Substitutions in an antibody Fv modelled against an AlpA family phage regulatory protein

An arginine at the end of a helix is the most distinctive residue of this site on an AlpA family phage regulatory protein from Roseobacteraceae. In the starting model, acidic side chains from both antibody chains converge on it. Every structure and binding outcome described here is computed, and none has been tested by experiment.

Target sequence: MTEKSVLEHDNRPPYIRERQIEARFGISRGTQYRLRLRGILPSGIRISPRTVIYSEPEIIDAFANLAAEAKG

Starting antibody: VH: QVQLVESGGGVVQPGRSLRLSCAASGFTISRYNMHWVRQAPGKGLEWVAVMAVYRGRKDYVDSVKGRFTISRDNSKNTLYLQMNRLRAEDTAVYYCAREKVTIEFIGGRDDLVVDDVWGQGTTVTVSS VL: DIQMTQSPSSLSASVGDRVTITCRASQGIGNDLGWYQQKPGKAPKRLIYAASKLDSGVPSRFSGSGSGTEFTLTISSVQPEDFVTYYCLQDLGSPWTFGGGTKVEIK

Folding the sequences together gives this model.
């Protein structure tokens, strides 16, 4: 199964970059780095030597899980 | 309340196996990185293994690779450590721990902190 | 793997003394270092996270400092209940690495 076949219905949110995660969620880039190293956030997909992209749904799910547990 | 309770320790001969359990209550175990940490009698703390949230990544200290397996049963909210081919040097109190999470925000917002949690430990003794 | 060198392995102090314990990381870990206290027969208890931030309910006589590779736990005025063992932990990623521990003994 290819990534193209998974996206055939074009109903998945786009990939985003680290700075977009910072801008949208307010999470510092240092925290993003540490959470990736710990295996809490996705490692991302390198698409060029300087560019890594992240699945926005996976990022949203990861933060939603953390926010739910922080109340308890 | 948030709690971890280890069980399954005991006295066994070298070469035998044990399975440790770590039952979690008050939180969903699959939402956190979970660790096993051990302490030999009179010695310091030694990290043993982790099961990470993202894709269930597992990692182990070199001395136990190939012998120990960390796993999780989400329906029972329980972490496990399968210990095969036990050696005398595996004698220790084994703790399970929920990893602390700290999220630092930009713009001067207070940190989001989720505290670590440790169990009471379970004792494994490997002797002839 | 990151190695943590903790010193001293033990020290003697009187109540009221200032105590300093150090940890050195083999490579930079930013501020991803915690300090833990362990009483005999008990699980470790965190005192300091993010190198310098005091955990909830921890007395203010405890403080942490440092970043990168050099870290210090300070007890400004040691109390009777502080004569126990302390560990640093780097938790930047897996594997976790503990320092060797420092036993603080009453003189």
């Amino acid at each position: 199964m290819t990534e193209k076949s998974v996206l055939e219905h074009d109903n998945r949110p786009p990939y985003i970059r680290e700075r977009q995660i910072e801008a949208r969620f307010g999470i510092s880039r240092g925290t993003q780095y540490r959470l990736r190293l710990r295996g809490i956030l996705p490692s991302g997909i390198r698409i060029s030597p300087r560019t890594v992209i992240y699945s926005e749904p996976e990022i949203i799910d990861a933060f939603a899980n953390l926010a739910a547990e922080a109340k308890g | 309340q948030v709690q971890l309770v280890e069980s399954g320790g005991g006295v066994v001969q070298p070469g035998r196996s044990l399975r440790l359990s770590c039952a979690a209550s008050g939180f969903t175990i699959s939402r956190y990185n979970m660790h096993w940490v051990r302490q030999a009698p009179g010695k310091g703390l030694e990290w043993v293994a982790v099961m990470a949230v993202y894709r269930g990544r597992k990692d182990y200290v070199d001395s136990v690779k190939g012998r120990f397996t960390i796993s999780r049963d989400n329906s029972k909210n329980t972490l496990y450590l399968q210990m095969n081919r036990l050696r005398a040097e595996d004698t220790a109190v084994y703790y399970c721990a929920r990893e602390k999470v700290t999220i630092e925000f930009i713009g001067g917002r207070d940190d989001l902190v989720v505290d670590d949690v440790w169990g009471q430990g379970t004792t494994v003794t490997v002797s002839s | 793997d990151i190695q943590m060198t903790q010193s001293p392995s033990s020290l003697s102090a009187s109540v009221g003394d200032r105590v300093t314990i150090t940890c050195r990381a083999s490579q930079g870990i930013g501020n991803d270092l915690g300090w833990y206290q362990q009483k005999p027969g008990k699980a470790p208890k965190r005192l300091i996270y993010a190198a310098s931030k005091l955990d909830s309910g921890v007395p203010s006589r405890f403080s942490g400092s440092g970043s990168g590779t050099e870290f210090t736990l300070t007890i400004s005025s040691v109390q009777p209940e502080d004569f126990v063992t302390y560990y640093c932990l780097q938790d930047l990623g897996s594997p976790w690495t503990f320092g060797g521990g420092t036993k603080v003994e009453i003189k």

Numbering is sequential along each chain, and residues not marked heavy-chain or light-chain belong to the target. The central arginine, Arg38, forms salt bridges with heavy-chain Glu99 and light-chain Asp32 and Asp91. To one side, CDR-H3 reaches across Ile27, Thr31 and Leu66; to the other, CDR-H2 lies along the loop from Gly39 to Pro42. Each variant is made from, and compared with, the best design so far, called the reference.

Once heavy-chain Thr28Asn, Val101Trp and Phe105Gln are made, the predicted interaction stays about level with the reference, and the starting design is retained. In that design, heavy-chain Thr28 grazes Glu69, heavy-chain Val101 rests on Leu66, and heavy-chain Phe105 covers Gly26 and Ile27. The variant has no reliable pose, so its tolerance of such different side chains is unexplained.

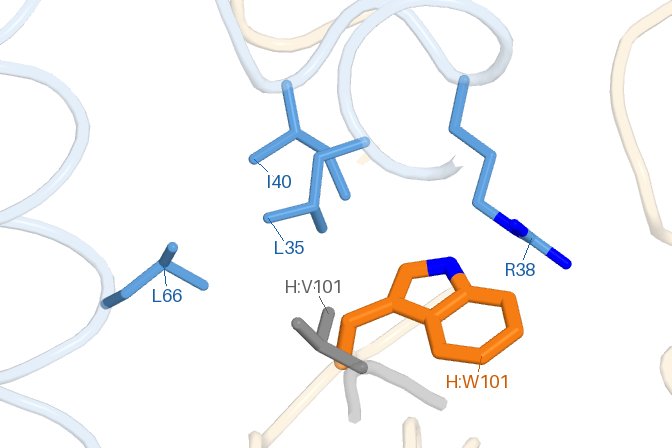
Heavy-chain Val101Trp near Leu35, Arg38, Ile40 and Leu66, with the old side chain gray, the new one orange and target residues blue. Throughout, dashed lines are the polar contacts of just the one model drawn; the discussion ignores those that don't recur across predictions.

The form with heavy-chain Glu104Thr and Ile106Leu and light-chain Gly93Glu is predicted to perform worse than the reference. Heavy-chain Glu104 pairs with Arg34 and hydrogen-bonds through its backbone to Ser28 and Thr31, while heavy-chain Ile106 lies against Glu22, Gly26 and Ser28. The new placement is uncertain, but threonine cannot form that salt bridge, which may contribute.

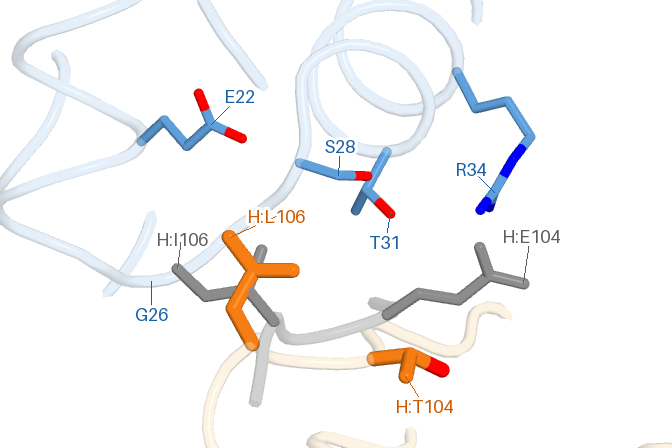
Heavy-chain Ile106Leu and Glu104Thr near Glu22, Gly26, Ser28, Thr31 and Arg34.

With heavy-chain Arg57Tyr and Ile103Phe and light-chain Leu92Val applied, predicted binding is reduced. Heavy-chain Ile103 sits among Ile27, Thr31, Phe63 and Leu66, a largely hydrophobic patch where a ring may be too bulky. Light-chain Leu92 meets Arg34 and Leu37, which valine might not reach. Without a dependable model of the complex, both explanations are tentative.

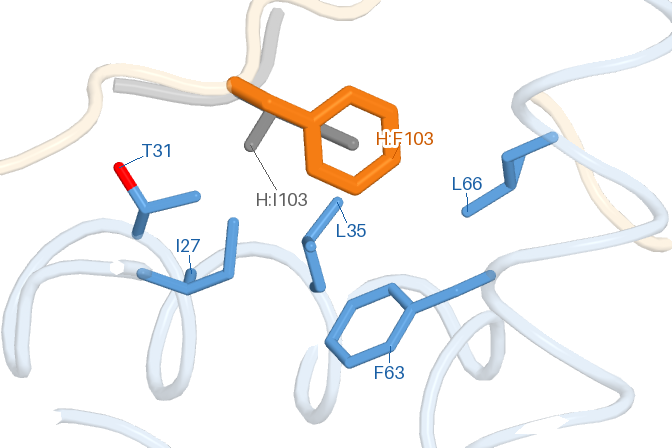
Heavy-chain Ile103Phe beside Ile27, Thr31, Leu35, Phe63 and Leu66.

Introducing heavy-chain Ile103Leu and Glu104Gly with light-chain Asn31Arg is expected to lower binding. No trustworthy pose emerges. Leucine changes the branching within the hydrophobic patch, and glycine gives up the salt bridge to Arg34 while making the loop more flexible. The added arginine falls near Arg34, where like charges could repel.

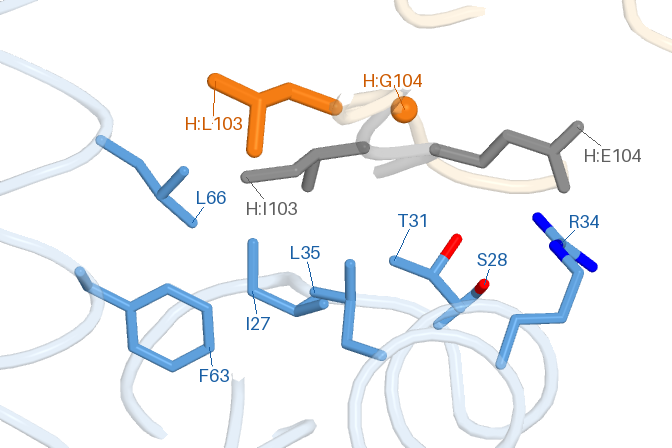
Heavy-chain Ile103Leu and Glu104Gly, overlaid on the reference pose, near Ile27, Ser28, Thr31, Arg34 and Leu66.

Applied together, heavy-chain Asn33Asp, Val101Thr and Leu112Asp are predicted to be detrimental. Heavy-chain Asn33 hydrogen-bonds to the Arg38 backbone and touches Ile40, and aspartate lacks its amide donor. The other substitutions put polar groups where nonpolar side chains meet Leu66 and Ala70. Any of these could be costly, though the variant cannot be placed reliably.

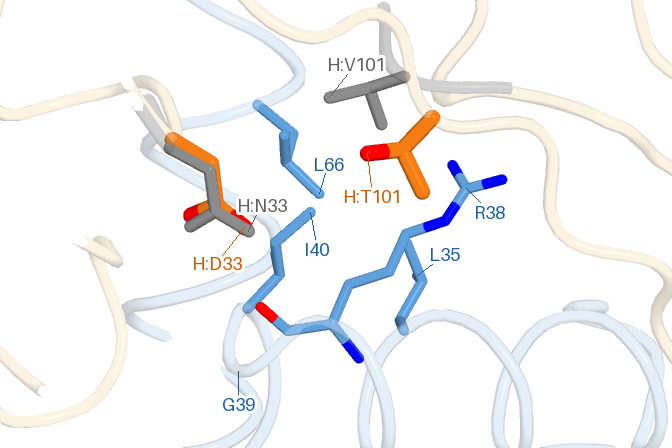
Heavy-chain Asn33Asp and Val101Thr, overlaid on the reference pose, near Leu35, Arg38, Ile40 and Leu66.

Once heavy-chain Asn33Leu, Lys100Glu and Ile106Asn are made, the modelled interaction is undermined and the pose is unresolved. Leucine cannot reproduce the side-chain hydrogen bond to the Arg38 backbone, and asparagine offers less nonpolar surface near Gly26. Heavy-chain Lys100 only brushes Arg38, and an acid near that arginine does not rescue the combination.

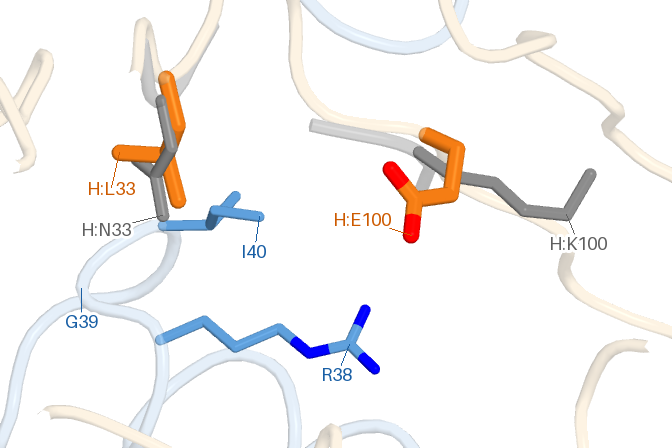
Heavy-chain Asn33Leu and Lys100Glu, overlaid on the reference pose, near Arg38, Gly39 and Ile40.

The variant carrying heavy-chain Asn33Asp and Arg57Leu and light-chain Asn31Asp is computed to bind less well than the reference. Heavy-chain Arg57 and light-chain Asn31 are marginal to the starting interface, so suspicion falls on the lost amide at heavy-chain position 33. There is no firm pose to confirm this.

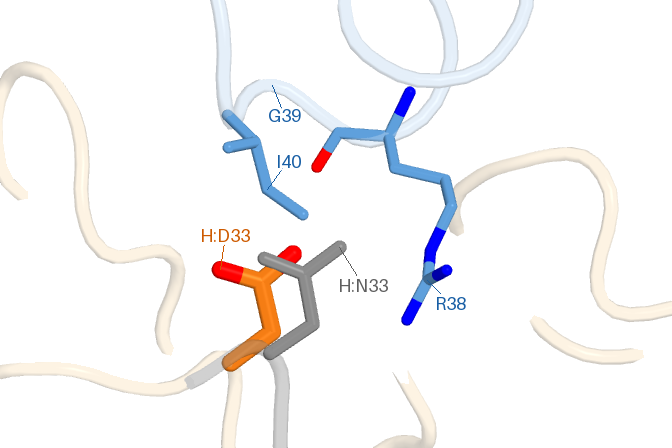
Heavy-chain Asn33Asp beside Arg38, Gly39 and Ile40.

With heavy-chain Asn33Tyr and Glu104Tyr and light-chain Asp91Trp applied, binding is presumably reduced. Aromatic rings replace polar side chains that engage both arginines, including light-chain Asp91, which holds Arg38 by a salt bridge and a backbone hydrogen bond. Lost charge pairing and crowding are both plausible, but the model leaves the contacts undetermined.

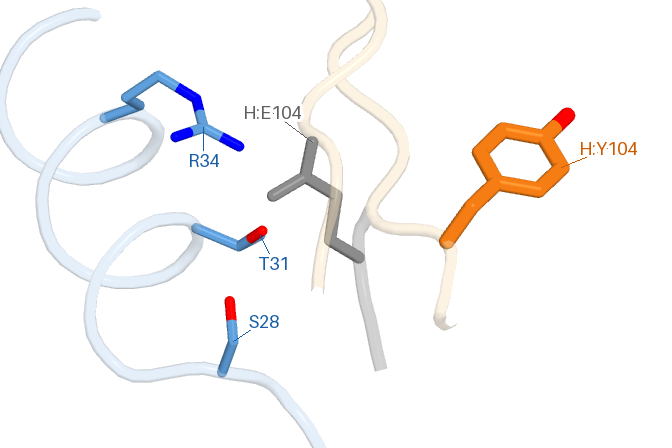
Heavy-chain Glu104Tyr, overlaid on the reference pose, near Ser28, Thr31 and Arg34.

Introducing heavy-chain Tyr54Leu and Ile106Tyr with light-chain Leu92Tyr is predicted to weaken binding, and the starting design remains the reference. Heavy-chain Tyr54 lies over Gly39, Leu41 and Pro42, and leucine may cover this surface less well than a flat ring. With no credible pose, the effects of the incoming tyrosines are unknown.

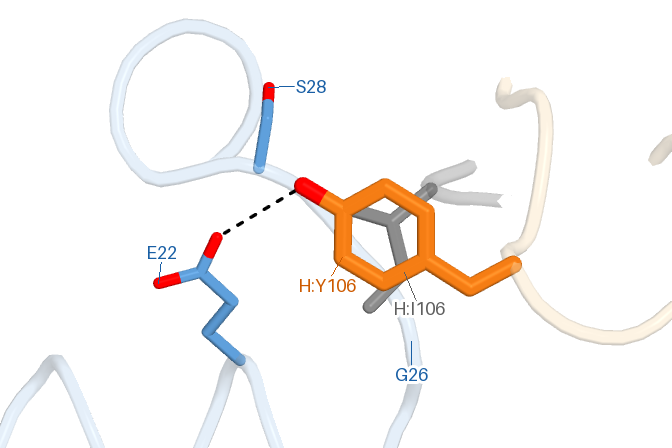
Heavy-chain Ile106Tyr near Glu22, Gly26 and Ser28.

Applied to the same design, heavy-chain Tyr54Phe, Ile103Val and Ile106Phe are predicted to be highly beneficial, and this variant becomes the reference. Heavy-chain Phe54 keeps the backbone hydrogen bond with Gly39 and the packing on Leu41 and Pro42, and now touches Glu58, which also gains a salt bridge from heavy-chain Arg55. Heavy-chain Val103 trades Ile27, Thr31 and Phe63 for Leu35 while keeping Leu66. Heavy-chain Phe106 keeps its backbone bond with Gly26 and exchanges Ser28 for Ile27. The gain comes despite losing the salt bridge from heavy-chain Glu99 to Arg38. A better nonpolar fit is a reasonable inference, although no substitution can be credited alone.

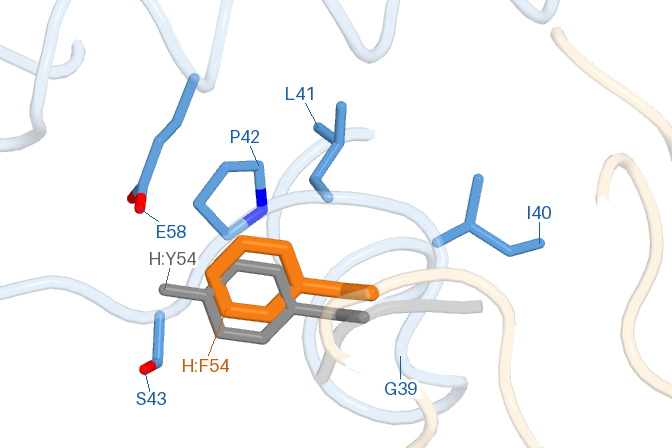
Heavy-chain Tyr54Phe beside Gly39, Leu41, Pro42 and Glu58.

Once heavy-chain Ala52Val and Val103Ile and light-chain Gly93Ile are made, the predicted interaction is weaker. Heavy-chain Val52 rests on Gly39 as alanine does, and light-chain Ile93 remains peripheral. The restored heavy-chain Ile103 keeps Leu35 but loses Leu66, suggesting that its extra carbon fits less well. Recovering the salt bridge from heavy-chain Glu99 does not compensate.

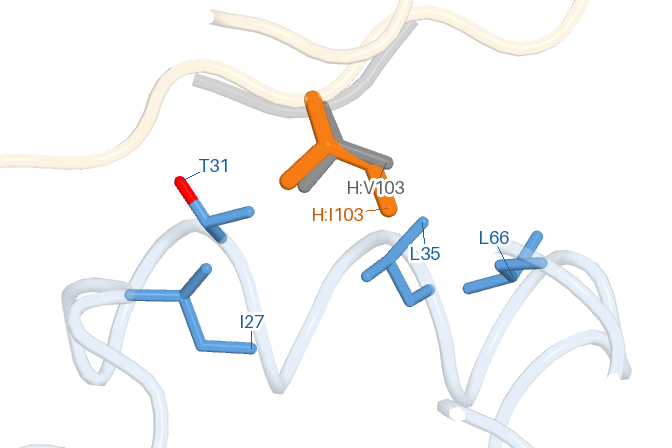
Heavy-chain Val103Ile beside Ile27, Thr31, Leu35 and Leu66.

The form with heavy-chain Asn33Tyr and Leu112Tyr and light-chain Gly93Ala is predicted to perform far worse than the reference, and has no dependable pose. Heavy-chain Asn33 bonds to the Arg38 backbone in the reference, and heavy-chain Leu112 lies against Leu66 and Ala70. Either site may lack room for tyrosine.

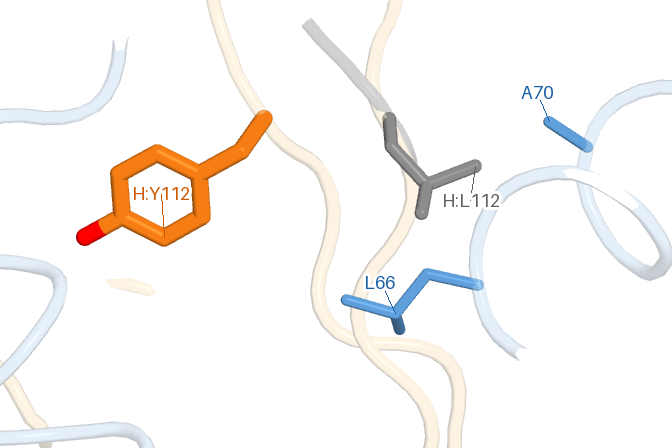
Heavy-chain Leu112Tyr, overlaid on the reference pose, near Leu66 and Ala70.

With heavy-chain Tyr32Pro and Ala52Val and light-chain Leu92Ile applied, predicted binding is greatly enhanced, and all three are carried forward. Local contacts explain little: proline gives up the tyrosine's hydrogen bond to Glu69 and scarcely reaches it, while valine and isoleucine keep the contacts with Gly39 and Leu37. The pose shifts, however. Heavy-chain Glu99 regains Arg38 and heavy-chain Lys100 bonds to the Glu69 backbone, while heavy-chain Val103 leaves Leu66 and heavy-chain Arg57 releases the Leu37 backbone. The benefit may lie in this reseating. Heavy-chain Ala52Val also occurs in a poorer variant, so it does not ensure a gain.

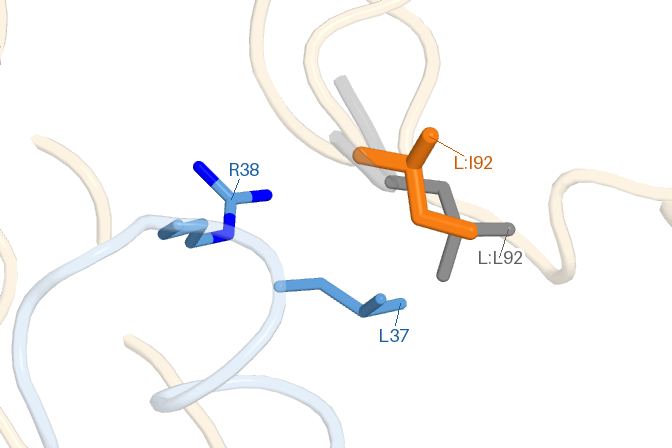
Light-chain Leu92Ile beside Leu37 and Arg38.

Introducing heavy-chain Pro32Gly and Asp110Tyr with light-chain Asp91Thr is expected to lower binding sharply. In the current reference, heavy-chain Asp110 hydrogen-bonds to Ser28 and Thr31 at the start of a helix, a setting that generally suits a carboxylate. Tyrosine abandons these bonds and lies on Gly26 and Ile27. Light-chain Thr91 still hydrogen-bonds to Arg38 but cannot pair with its charge, and heavy-chain Gly32 makes no lasting contact. Heavy-chain Val103 also loses Thr31 and Leu35, suggesting that the polar anchors support the packing.

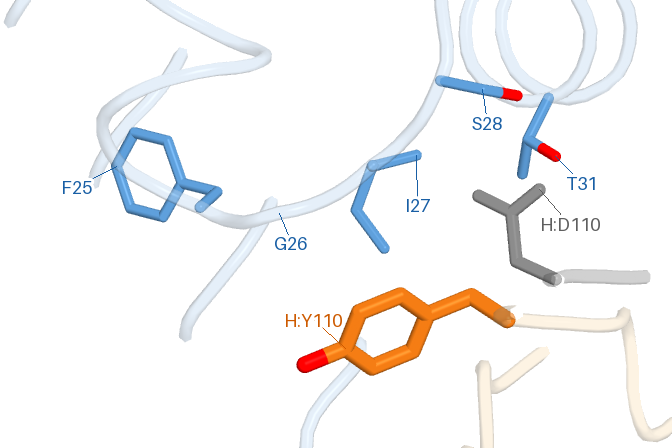
Heavy-chain Asp110Tyr near Gly26, Ile27, Ser28 and Thr31.

Applied to this reference, heavy-chain Val52Lys and Lys100Gln and light-chain Ile92Leu are predicted to be detrimental. Heavy-chain Lys52 leaves Gly39 for Arg38 and the Leu37 backbone, heavy-chain Gln100 exchanges Glu69 for a backbone bond to Arg38, and light-chain Leu92 adds contact with Arg34. The pose moves, and heavy-chain Phe54 and Arg55 both lose Glu58. The new contacts, including a salt bridge from heavy-chain Arg31 to Glu69, appear not to repay these losses.

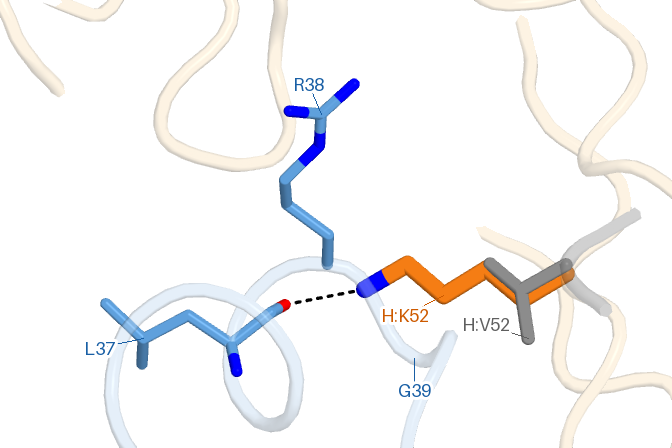
Heavy-chain Val52Lys beside Leu37, Arg38 and Gly39.

Once heavy-chain Val52Pro, Phe105Arg and Asp110Tyr are made, the predicted interaction is severely undermined. Proline keeps the contact with Gly39, but arginine finds no stable partner where phenylalanine covers Ile27. Tyrosine again forfeits the bonds to Ser28 and Thr31, and heavy-chain Arg55 loses Glu58. Both variants with heavy-chain Asp110Tyr fall heavily, which implicates that substitution without isolating it.

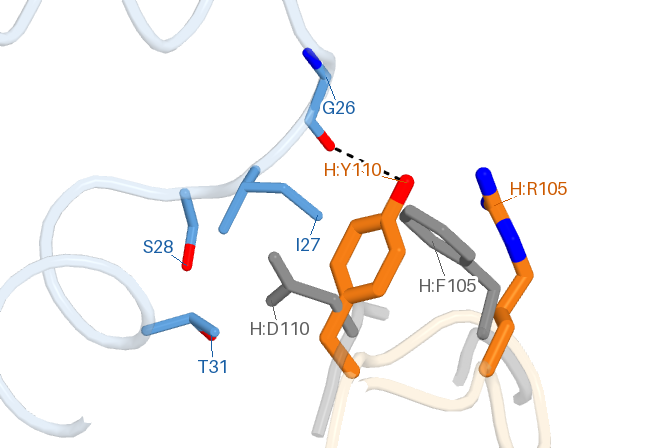
Heavy-chain Asp110Tyr and Phe105Arg near Gly26, Ile27, Ser28 and Thr31.

The best design overall carries heavy-chain Tyr32Pro, Ala52Val, Tyr54Phe, Ile103Val and Ile106Phe and light-chain Leu92Ile. Its interface is modelled with confidence, and its predicted binding is far better than that of the starting design.

Final antibody: VH: QVQLVESGGGVVQPGRSLRLSCAASGFTISRPNMHWVRQAPGKGLEWVAVMVVFRGRKDYVDSVKGRFTISRDNSKNTLYLQMNRLRAEDTAVYYCAREKVTVEFFGGRDDLVVDDVWGQGTTVTVSS VL: DIQMTQSPSSLSASVGDRVTITCRASQGIGNDLGWYQQKPGKAPKRLIYAASKLDSGVPSRFSGSGSGTEFTLTISSVQPEDFVTYYCLQDIGSPWTFGGGTKVEIK

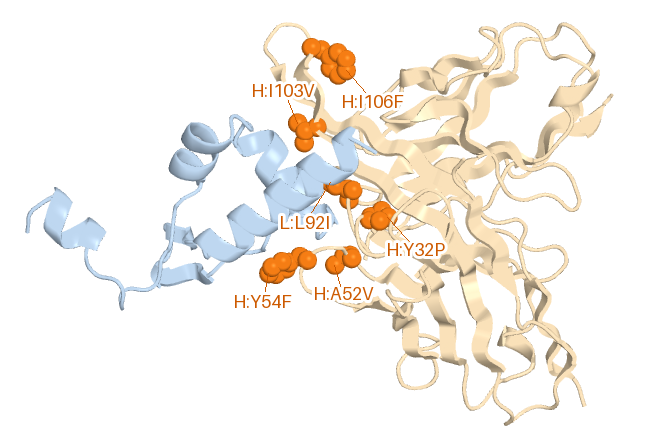
The final complex, with the target pale blue, the antibody pale orange and side chains that differ from the start as orange spheres.

Because substitutions always come in groups, the preference at any single position is an inference. The predictions favor acidic side chains around the target's arginines: heavy-chain Glu99 and light-chain Asp91 at Arg38, heavy-chain Asp111 at Arg34, and light-chain Asp32 at both. They also favor small hydrogen-bonding groups, with heavy-chain Asn33 at the Arg38 backbone and heavy-chain Asp110 at Ser28 and Thr31. At the edges, heavy-chain Arg55 pairs with Glu58 and heavy-chain Lys100 reaches the Glu69 backbone.

On the nonpolar surfaces, the predictions favor compact aliphatic side chains: heavy-chain Val103 among Ile27, Thr31 and Leu35, heavy-chain Val52 at Gly39, heavy-chain Leu112 along the arginine-bearing helix, and light-chain Ile92 at Leu37. Phenylalanine suits heavy-chain positions 54 and 105, over Pro42 and Ile27 respectively. The changes to avoid, on this computed evidence, are replacing the polar anchors, especially with aromatic rings, enlarging heavy-chain position 103, and placing a long charged side chain at heavy-chain position 52.